Designing an antibody Fv against a chromate resistance protein

The target is a chromate resistance protein, or possibly one domain of it: MKWVTREKVHVDRVACPWLIKRFIDPEAEFIFVPRDTDPSTIKDGIPFDMRGVELGHHVINVRYAFMEKYNIQNPALKRIQLIVREADTHPENPSPLAVALDIFGRGYTLLCKDDYETLEKEFYLYDALYAYFKENKVK

The starting design is an antibody Fv: VH: EVQLVESGGGLVQPGGSLRLSCAASGFSISSYSMHWVRQAPGKGLEWVAATIASIGLPTYADSVKGRFTISADTSKNTAYLQMNSLRAEDTAVYYCARGMIGEGLAMDYWGQGTLVTVSS VL: DIQMTQSPSSLSASVGDRVTITCRASQSIIDLLAWYQQKPGKAPKLLIYSADDLASGVPSRFSGSRSGTDFTLTISSLQPEDFATYYCQQSYSGFTFGQGTKVEIK

Computed backbone of the complex, before any changes:
Amino acid sequence: MKWVTREKVHVDRVACPWLIKRFIDPEAEFIFVPRDTDPSTIKDGIPFDMRGVELGHHVINVRYAFMEKYNIQNPALKRIQLIVREADTHPENPSPLAVALDIFGRGYTLLCKDDYETLEKEFYLYDALYAYFKENKVK
Amino acid sequence: EVQLVESGGGLVQPGGSLRLSCAASGFSISSYSMHWVRQAPGKGLEWVAATIASIGLPTYADSVKGRFTISADTSKNTAYLQMNSLRAEDTAVYYCARGMIGEGLAMDYWGQGTLVTVSS
Amino acid sequence: DIQMTQSPSSLSASVGDRVTITCRASQSIIDLLAWYQQKPGKAPKLLIYSADDLASGVPSRFSGSRSGTDFTLTISSLQPEDFATYYCQQSYSGFTFGQGTKVEIK
């Protein structure tokens, strides 16, 4: 299925596509549109994290919306959700992983030519986080 | 009790059409992914299609794209597979299964299957 | 495309034997692999999901493990009811079943 979001991905707009591709729609294809695009003009694909869509920031948090809607109880996904939220909101005293995730996101934006390459490279980072938390779920 | 019951299989000529139904009970399909998996006589399992019933998110194997349409009616708690332009290689037992969203879409409950035979 | 290669294609074993079946992914799929059991004339049944999580109602003699891209289903003490064909399936990118492993009991 095609999933459509705003261009210039960072942190949440990488983590959400990762959640979709790995745990919701393994056949997902991602399309990036200009930031000012009216979601109502999108005829092919599911808009997410755009102004005025059900799966947007105005519905609190897109990852949180998926986790609640489908009652996802996977501990590794819950841990990743919290770290991504910290990296995205920049609280006063963030965890070391949240700081690292934000810095890596900025680094990939500098290295990658477009959002497609950014997702491709950063998906390995999120796969690694998931594998670690799956193995260490007691912690 | 979770149950999935397939129906609508039968004998059809090449180029024909058939609609399979998967009636679910004991759970709401709106909380799961719904899958069709087929097995040709004496062969292994082949995934065919899936949808997330609550948002209408269909995906298809390349072998059936453009010919098959998966859908769901949450009010009837039923998933469907519309099969058009049928070919002899579509002959199989078709299983309906539900997938666990957030757990790799692993298919934890299956129906008993319905046989589709495509023959002149 | 992710390929799943199962081995062996078939095996024969005695009741009480420890049986291992392997599935190799052509690339990393993290833990997004499931194991299914299918008895003749029956629908498949989920045994293991997420590589090593036991499905509800499955006997504890079944277990799963991962080492890199190699996945193993183990039956610690084979029972007569374990005569079946076993399939692995990945969901990391698309959906792909292995070709199956037929277990025959002597």

The site on the target combines a helix and loop running from Arg22 to Glu27, strand residues Met1 and Trp3, the region around Tyr70 and Asn74, and a helical face bearing Asp127, Tyr130 and Lys134. Residues labelled VH or VL belong to the binder, numbered sequentially along each chain, and all others belong to the target. The structures and binding effects described here are computed predictions, with no experimental measurements behind them. Each step modifies the running best and is compared with it.

Step 1 changes VH glycine 104 to leucine and VL isoleucine 30 to lysine. The design ranks far lower and is discarded. VH Gly104, in CDR-H3, only grazed Phe23, while VL Ile30, in CDR-L1, packed against Asp127 and Tyr130. The variant has no reliable predicted binding arrangement, so its contacts cannot be read. Leucine may crowd the loop, or lysine may replace a nonpolar contact poorly, but the effects cannot be separated.

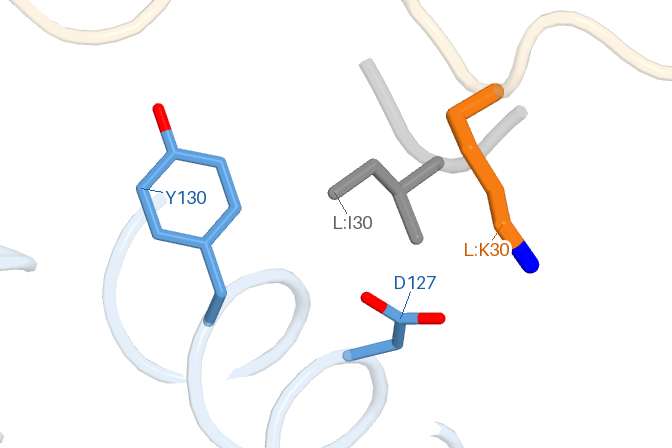
VL isoleucine 30 to lysine near Asp127 and Tyr130, with the old side chain gray, the new one orange and target residues blue. Throughout, dashed lines are the polar contacts of just the one model drawn; the text follows the consensus of the predictions, so the two can differ.

Step 2 changes VH leucine 105 to isoleucine and VL leucine 32 to methionine. Predicted affinity is essentially unchanged, and the starting design remains the running best. VH Ile105, in CDR-H3, keeps the contact with Pro26 and adds Phe23 and Ile24. VL Met32, in CDR-L1, lies against Arg22 and Phe23 as leucine did. Some packing appears elsewhere, but VL Ser50 and VL Asp52 lose their polar links to Lys134, so gains and losses may cancel.

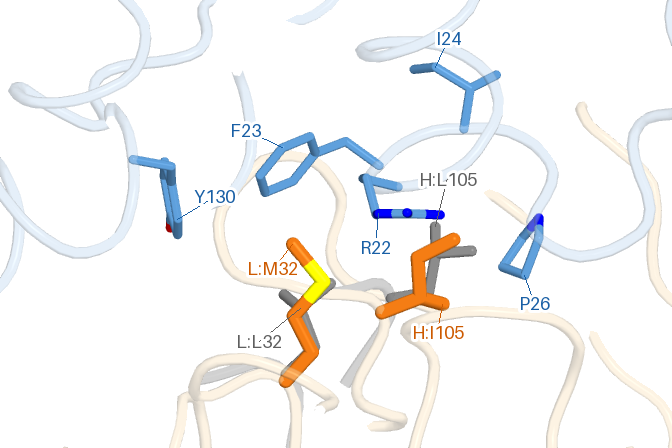
VH leucine 105 to isoleucine and VL leucine 32 to methionine, with Arg22, Phe23, Ile24 and Pro26.

Step 3 changes VL serine 91 to threonine and VL tyrosine 92 to phenylalanine, both in CDR-L3. Computed binding goes up, making this the running best. VL Thr91, like serine, only brushes Arg22 and Pro26. VL Phe92 still packs on Arg22 but gives up tyrosine's hydrogen bonds to Arg22 and Asp127, along with its packing on Asp127. The VL Gly94 backbone switches its hydrogen bond from Pro26 to Glu27. These contacts do not readily explain the gain, and neither change can be credited alone.

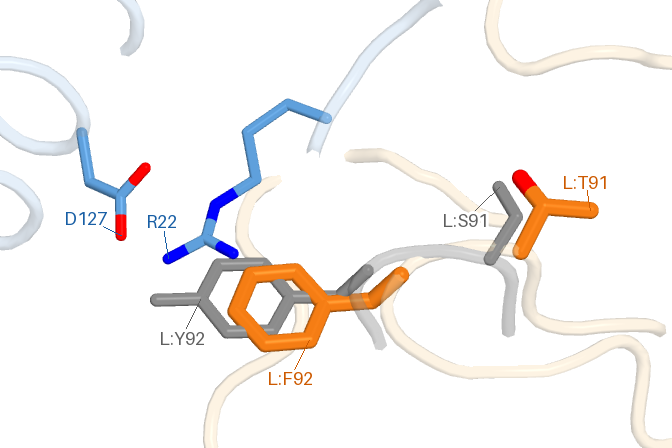
VL tyrosine 92 to phenylalanine and VL serine 91 to threonine, with Arg22 and Asp127.

Step 4 changes VL serine 93 to glycine. The design ranks about level, and the change is not kept. Both residues make only marginal contact with Pro26 and Glu27, suggesting that this CDR-L3 side chain contributes little. Elsewhere, VL Asp31 gains a salt bridge to Lys134 while VL Gly94 loses its bond to Glu27.

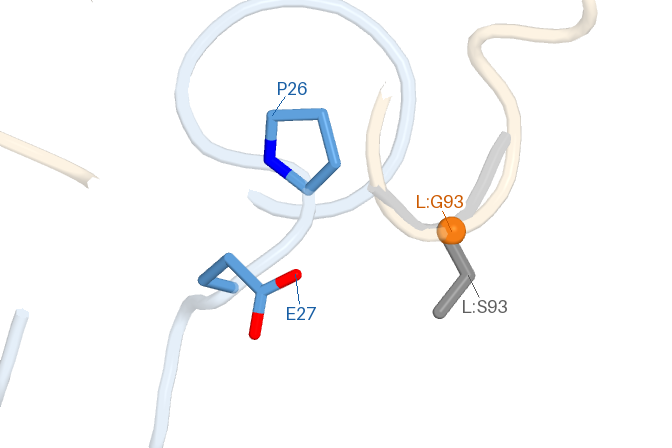
VL serine 93 to glycine beside Pro26 and Glu27.

Step 5 changes VH threonine 59 to histidine and VH glycine 102 to tryptophan. Predicted affinity decreases sharply, so both are dropped. In CDR-H2, VH Thr59 packed on Glu27, whereas histidine packs on Asp25 and hydrogen-bonds to it. In CDR-H3, VH Gly102 made backbone hydrogen bonds to Phe23 and Asn74, which tryptophan exchanges for packing on Leu19, Phe23, Ile24 and Ile72. VH Ile52 and VH Ile101 also lose contact with Tyr70. A plausible reading is that the bulky ring displaces a closely fitted loop, although histidine may share responsibility.

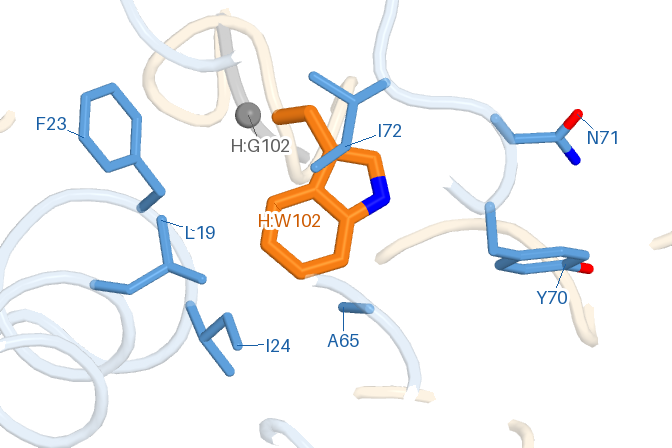
VH glycine 102 to tryptophan among Leu19, Phe23, Ile24, Tyr70 and Ile72.

Step 6 changes VL threonine 91 to leucine and VL glycine 94 to alanine. This variant ranks lower and is set aside. VL Thr91 lightly touched Arg22 and Pro26, and the VL Gly94 backbone bonded to Glu27, but neither replacement holds a steady target contact. VH Gly102 also loses its backbone bond to Phe23, though VL Asp31 gains a salt bridge to Lys134. The larger side chains may reshape CDR-L3 enough to disturb the neighbouring CDR-H3.

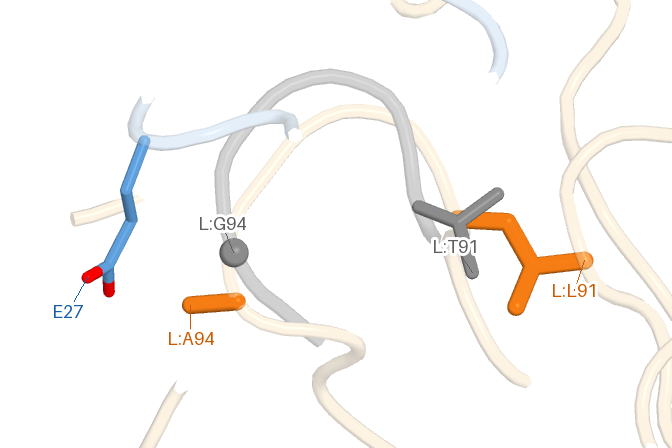
VL glycine 94 to alanine and VL threonine 91 to leucine, with Glu27.

Step 7 changes VL serine 50 to lysine, in CDR-L2. Predicted affinity increases, and the variant becomes the running best. The backbone hydrogen bond from this position to Lys134 persists. The new contacts come from VL Asp31, which now hydrogen-bonds to Tyr130 and packs on Tyr130 and Lys134. Placing a lysine near another lysine looks unpromising, but the binder has several aspartates here, and the added charge may help position them. The benefit appears to be indirect.

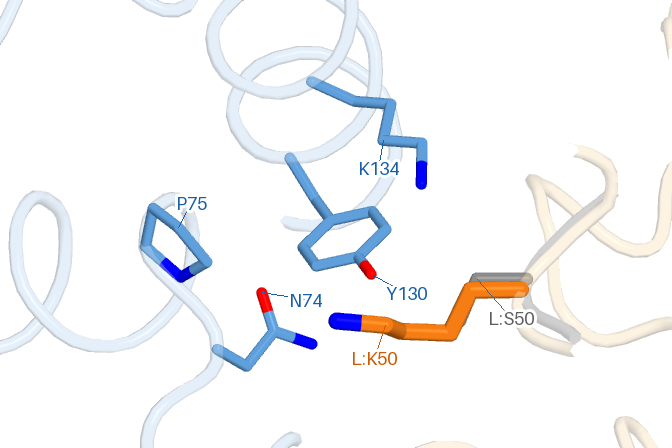
VL serine 50 to lysine, with Asn74, Pro75, Tyr130 and Lys134.

Step 8 changes VL phenylalanine 92 to aspartate. Computed binding goes down steeply, and phenylalanine stays. Its ring packed against Arg22, whereas with aspartate the complex cannot be modelled with confidence. A salt bridge to Arg22 might seem attractive, but aspartate removes a broad packing surface and probably brings negative charge close to Asp127.

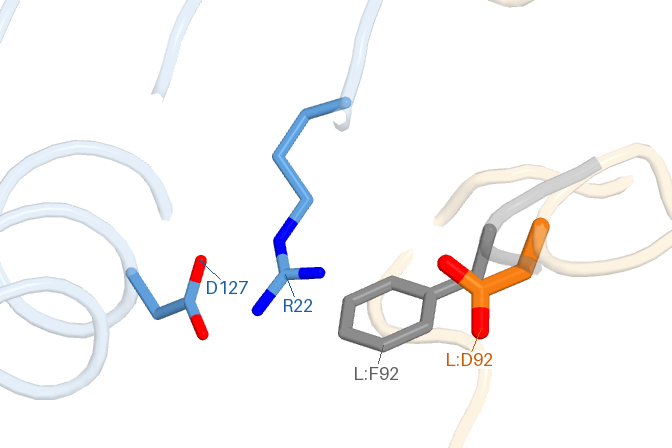
VL phenylalanine 92 to aspartate near Arg22 and Asp127.

Step 9 changes VL serine 93 to threonine. There is no appreciable shift in rank, so serine is retained. Serine skimmed Pro26, and threonine skims Pro26 and Glu27. Together with the glycine variant, this suggests a peripheral position that accepts various small residues.

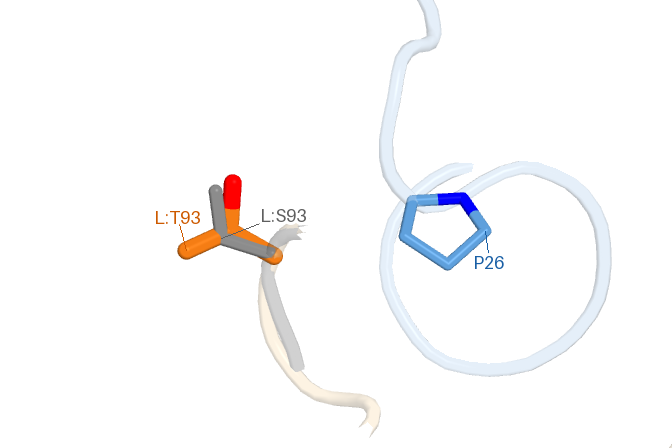
VL serine 93 to threonine next to Pro26.

Step 10 changes VL isoleucine 30 to leucine. Predicted affinity holds steady, and the running best stands. Leucine preserves the packing on Asp127 and Tyr130 and also reaches Arg22. Either branched nonpolar side chain seems able to cover this patch, and the extra contact brings no evident benefit.

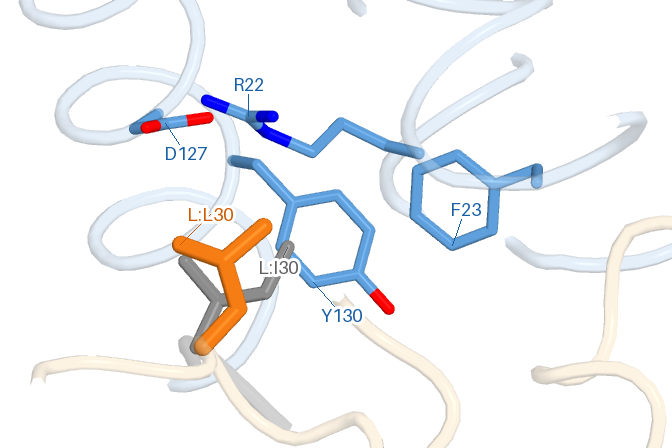
VL isoleucine 30 to leucine, with Arg22, Phe23, Asp127 and Tyr130.

Step 11 changes VH proline 58 to lysine, in CDR-H2. The design ranks higher and takes over as the running best. Proline packed on Met1, which lysine scarcely reaches, while across the interface VL Gly94 regains its backbone bond to Pro26. Removing proline's backbone constraint may let the Fv settle differently, but the local contacts do not account for the improvement.

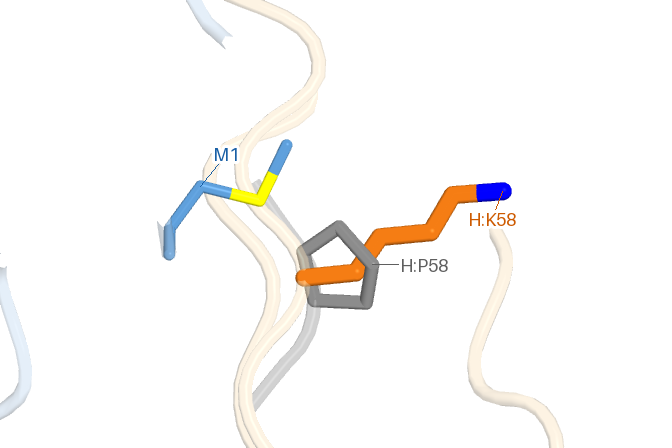
VH proline 58 to lysine beside Met1.

Step 12 changes VH isoleucine 55 to phenylalanine and VL phenylalanine 95 to leucine. Computed binding stays about where it was, and neither is adopted. In CDR-H2, VH Ile55 packed on Trp3, and the larger ring extends that contact to Phe66 and Tyr70. In CDR-L3, VL Leu95 rests on Pro26 as phenylalanine did. Both positions may simply accept different nonpolar shapes, or a gain at one may mask a loss at the other.

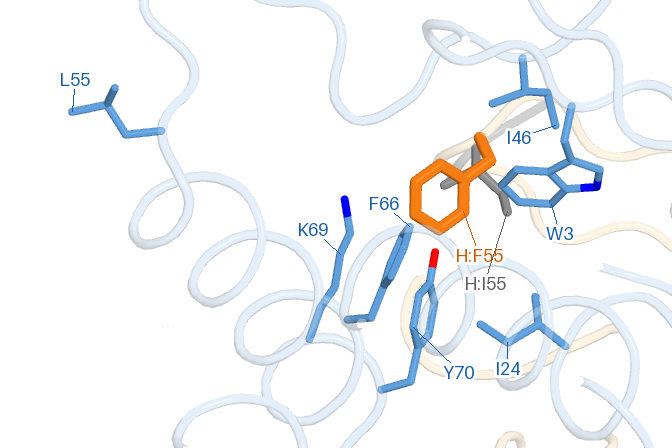
VH isoleucine 55 to phenylalanine, with Trp3, Phe66 and Tyr70.

Step 13 changes VH isoleucine 55 to valine and VL aspartate 52 to serine. The rank is much the same, leaving the running best in place. The shorter VH Val55 has only glancing contact with Trp3 and its surroundings. In CDR-L2, serine gives up the salt bridge to Lys134, and VL Lys50 now lies close to that like charge. The pair is tolerated anyway, perhaps because other VL aspartates can still pair with Lys134.

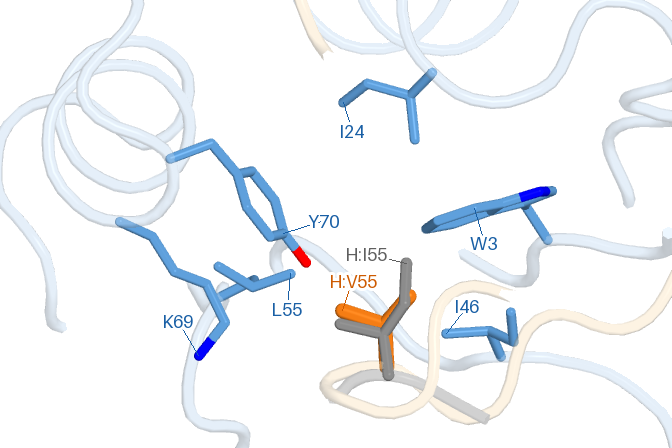
VH isoleucine 55 to valine, with Trp3, Ile46, Leu55 and Tyr70.

Step 14 changes VH glutamate 103 to leucine and VL aspartate 52 to threonine. Predicted affinity decreases, and the variant is not kept. VH Glu103, in CDR-H3, packed on Asn74 and hydrogen-bonded to its backbone. Leucine's side chain cannot make that bond and only grazes Gln73 and Asn74. VL Thr52 loses the salt bridge to Lys134. Since that loss was tolerated in step 13, the missing glutamate is the likelier cause, though it is not tested alone.

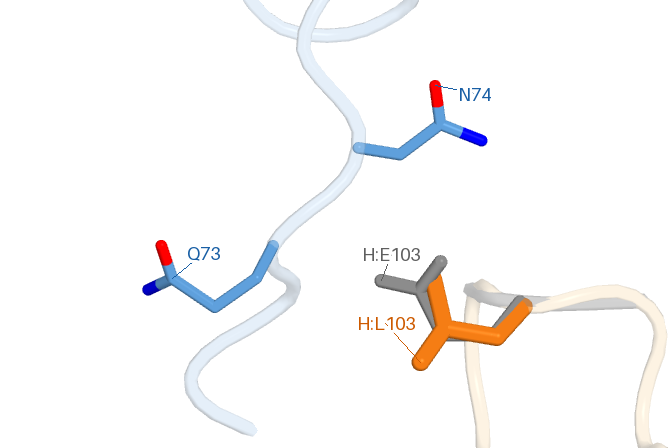
VH glutamate 103 to leucine near Gln73 and Asn74.

Step 15 changes VH leucine 105 to asparagine and VL phenylalanine 92 to tyrosine. Computed binding shows no real change, so neither is carried forward. VH Asn105 trades packing on Pro26 for a hydrogen bond to the Ile24 backbone. VL Phe92 by now packs on both Arg22 and Asp127, and tyrosine keeps this while restoring hydrogen bonds to them. Polar groups pay a price for leaving water, which may be why the added bonds bring no net gain.

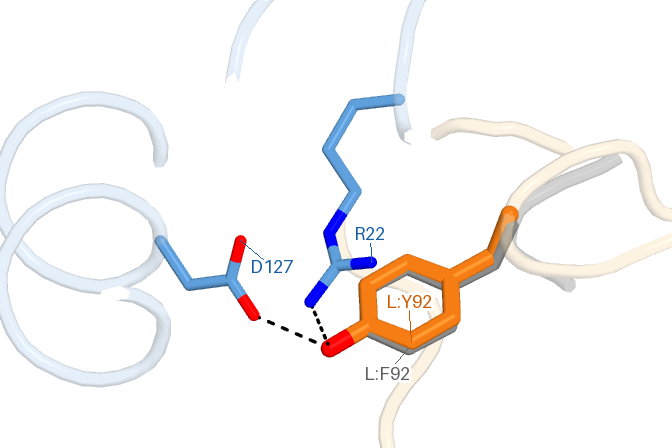
VL phenylalanine 92 to tyrosine, with Arg22 and Asp127.

The best design overall comes from step 11 and ranks far higher than the start, with a confidently predicted interface. It carries VL serine 91 to threonine, VL tyrosine 92 to phenylalanine, VL serine 50 to lysine and VH proline 58 to lysine: VH: EVQLVESGGGLVQPGGSLRLSCAASGFSISSYSMHWVRQAPGKGLEWVAATIASIGLKTYADSVKGRFTISADTSKNTAYLQMNSLRAEDTAVYYCARGMIGEGLAMDYWGQGTLVTVSS VL: DIQMTQSPSSLSASVGDRVTITCRASQSIIDLLAWYQQKPGKAPKLLIYKADDLASGVPSRFSGSRSGTDFTLTISSLQPEDFATYYCQQTFSGFTFGQGTKVEIK

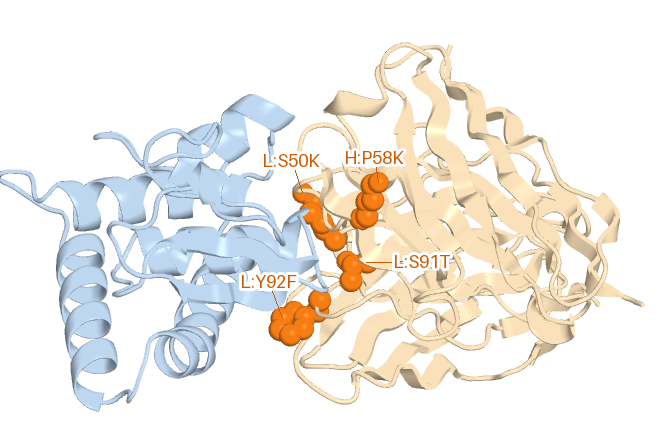
The final complex, with the target pale blue, the binder pale orange and side chains that differ from the start as orange spheres.

For this target, the predictions favor close backbone contact with the stretch from Phe23 to Pro26, made by glycines at VH 102 and VL 94. They favor an aromatic ring at VL 92 against Arg22, and a polar partner for Asn74, supplied by VH Glu103. Nonpolar side chains carry much of the remaining modelled interface: VH Ile52 and VH Ile101 on Tyr70, VH Ile55 and VH Leu57 around Trp3, VL 30 on Tyr130, VL 32 on Phe23 and VL 95 on Pro26. Lys134 is met by VL aspartates 31, 52 and 53, of which VL Asp52 appears dispensable. Lysines at VL 50 and VH 58 each raise predicted affinity, apparently indirectly, while VH 55, VH 105 and VL 93 allow some variety.

The clearest thing to avoid is aspartate at VL 92. The predictions also argue against added bulk at VH 102, VH 104, VL 91 and VL 94, lysine at VL 30 and leucine at VH 103, though each of these warnings rests on a pair of changes. Extra contacts alone are a poor guide to predicted binding here, and the favored designs preserve the close fit of CDR-H3 and CDR-L3.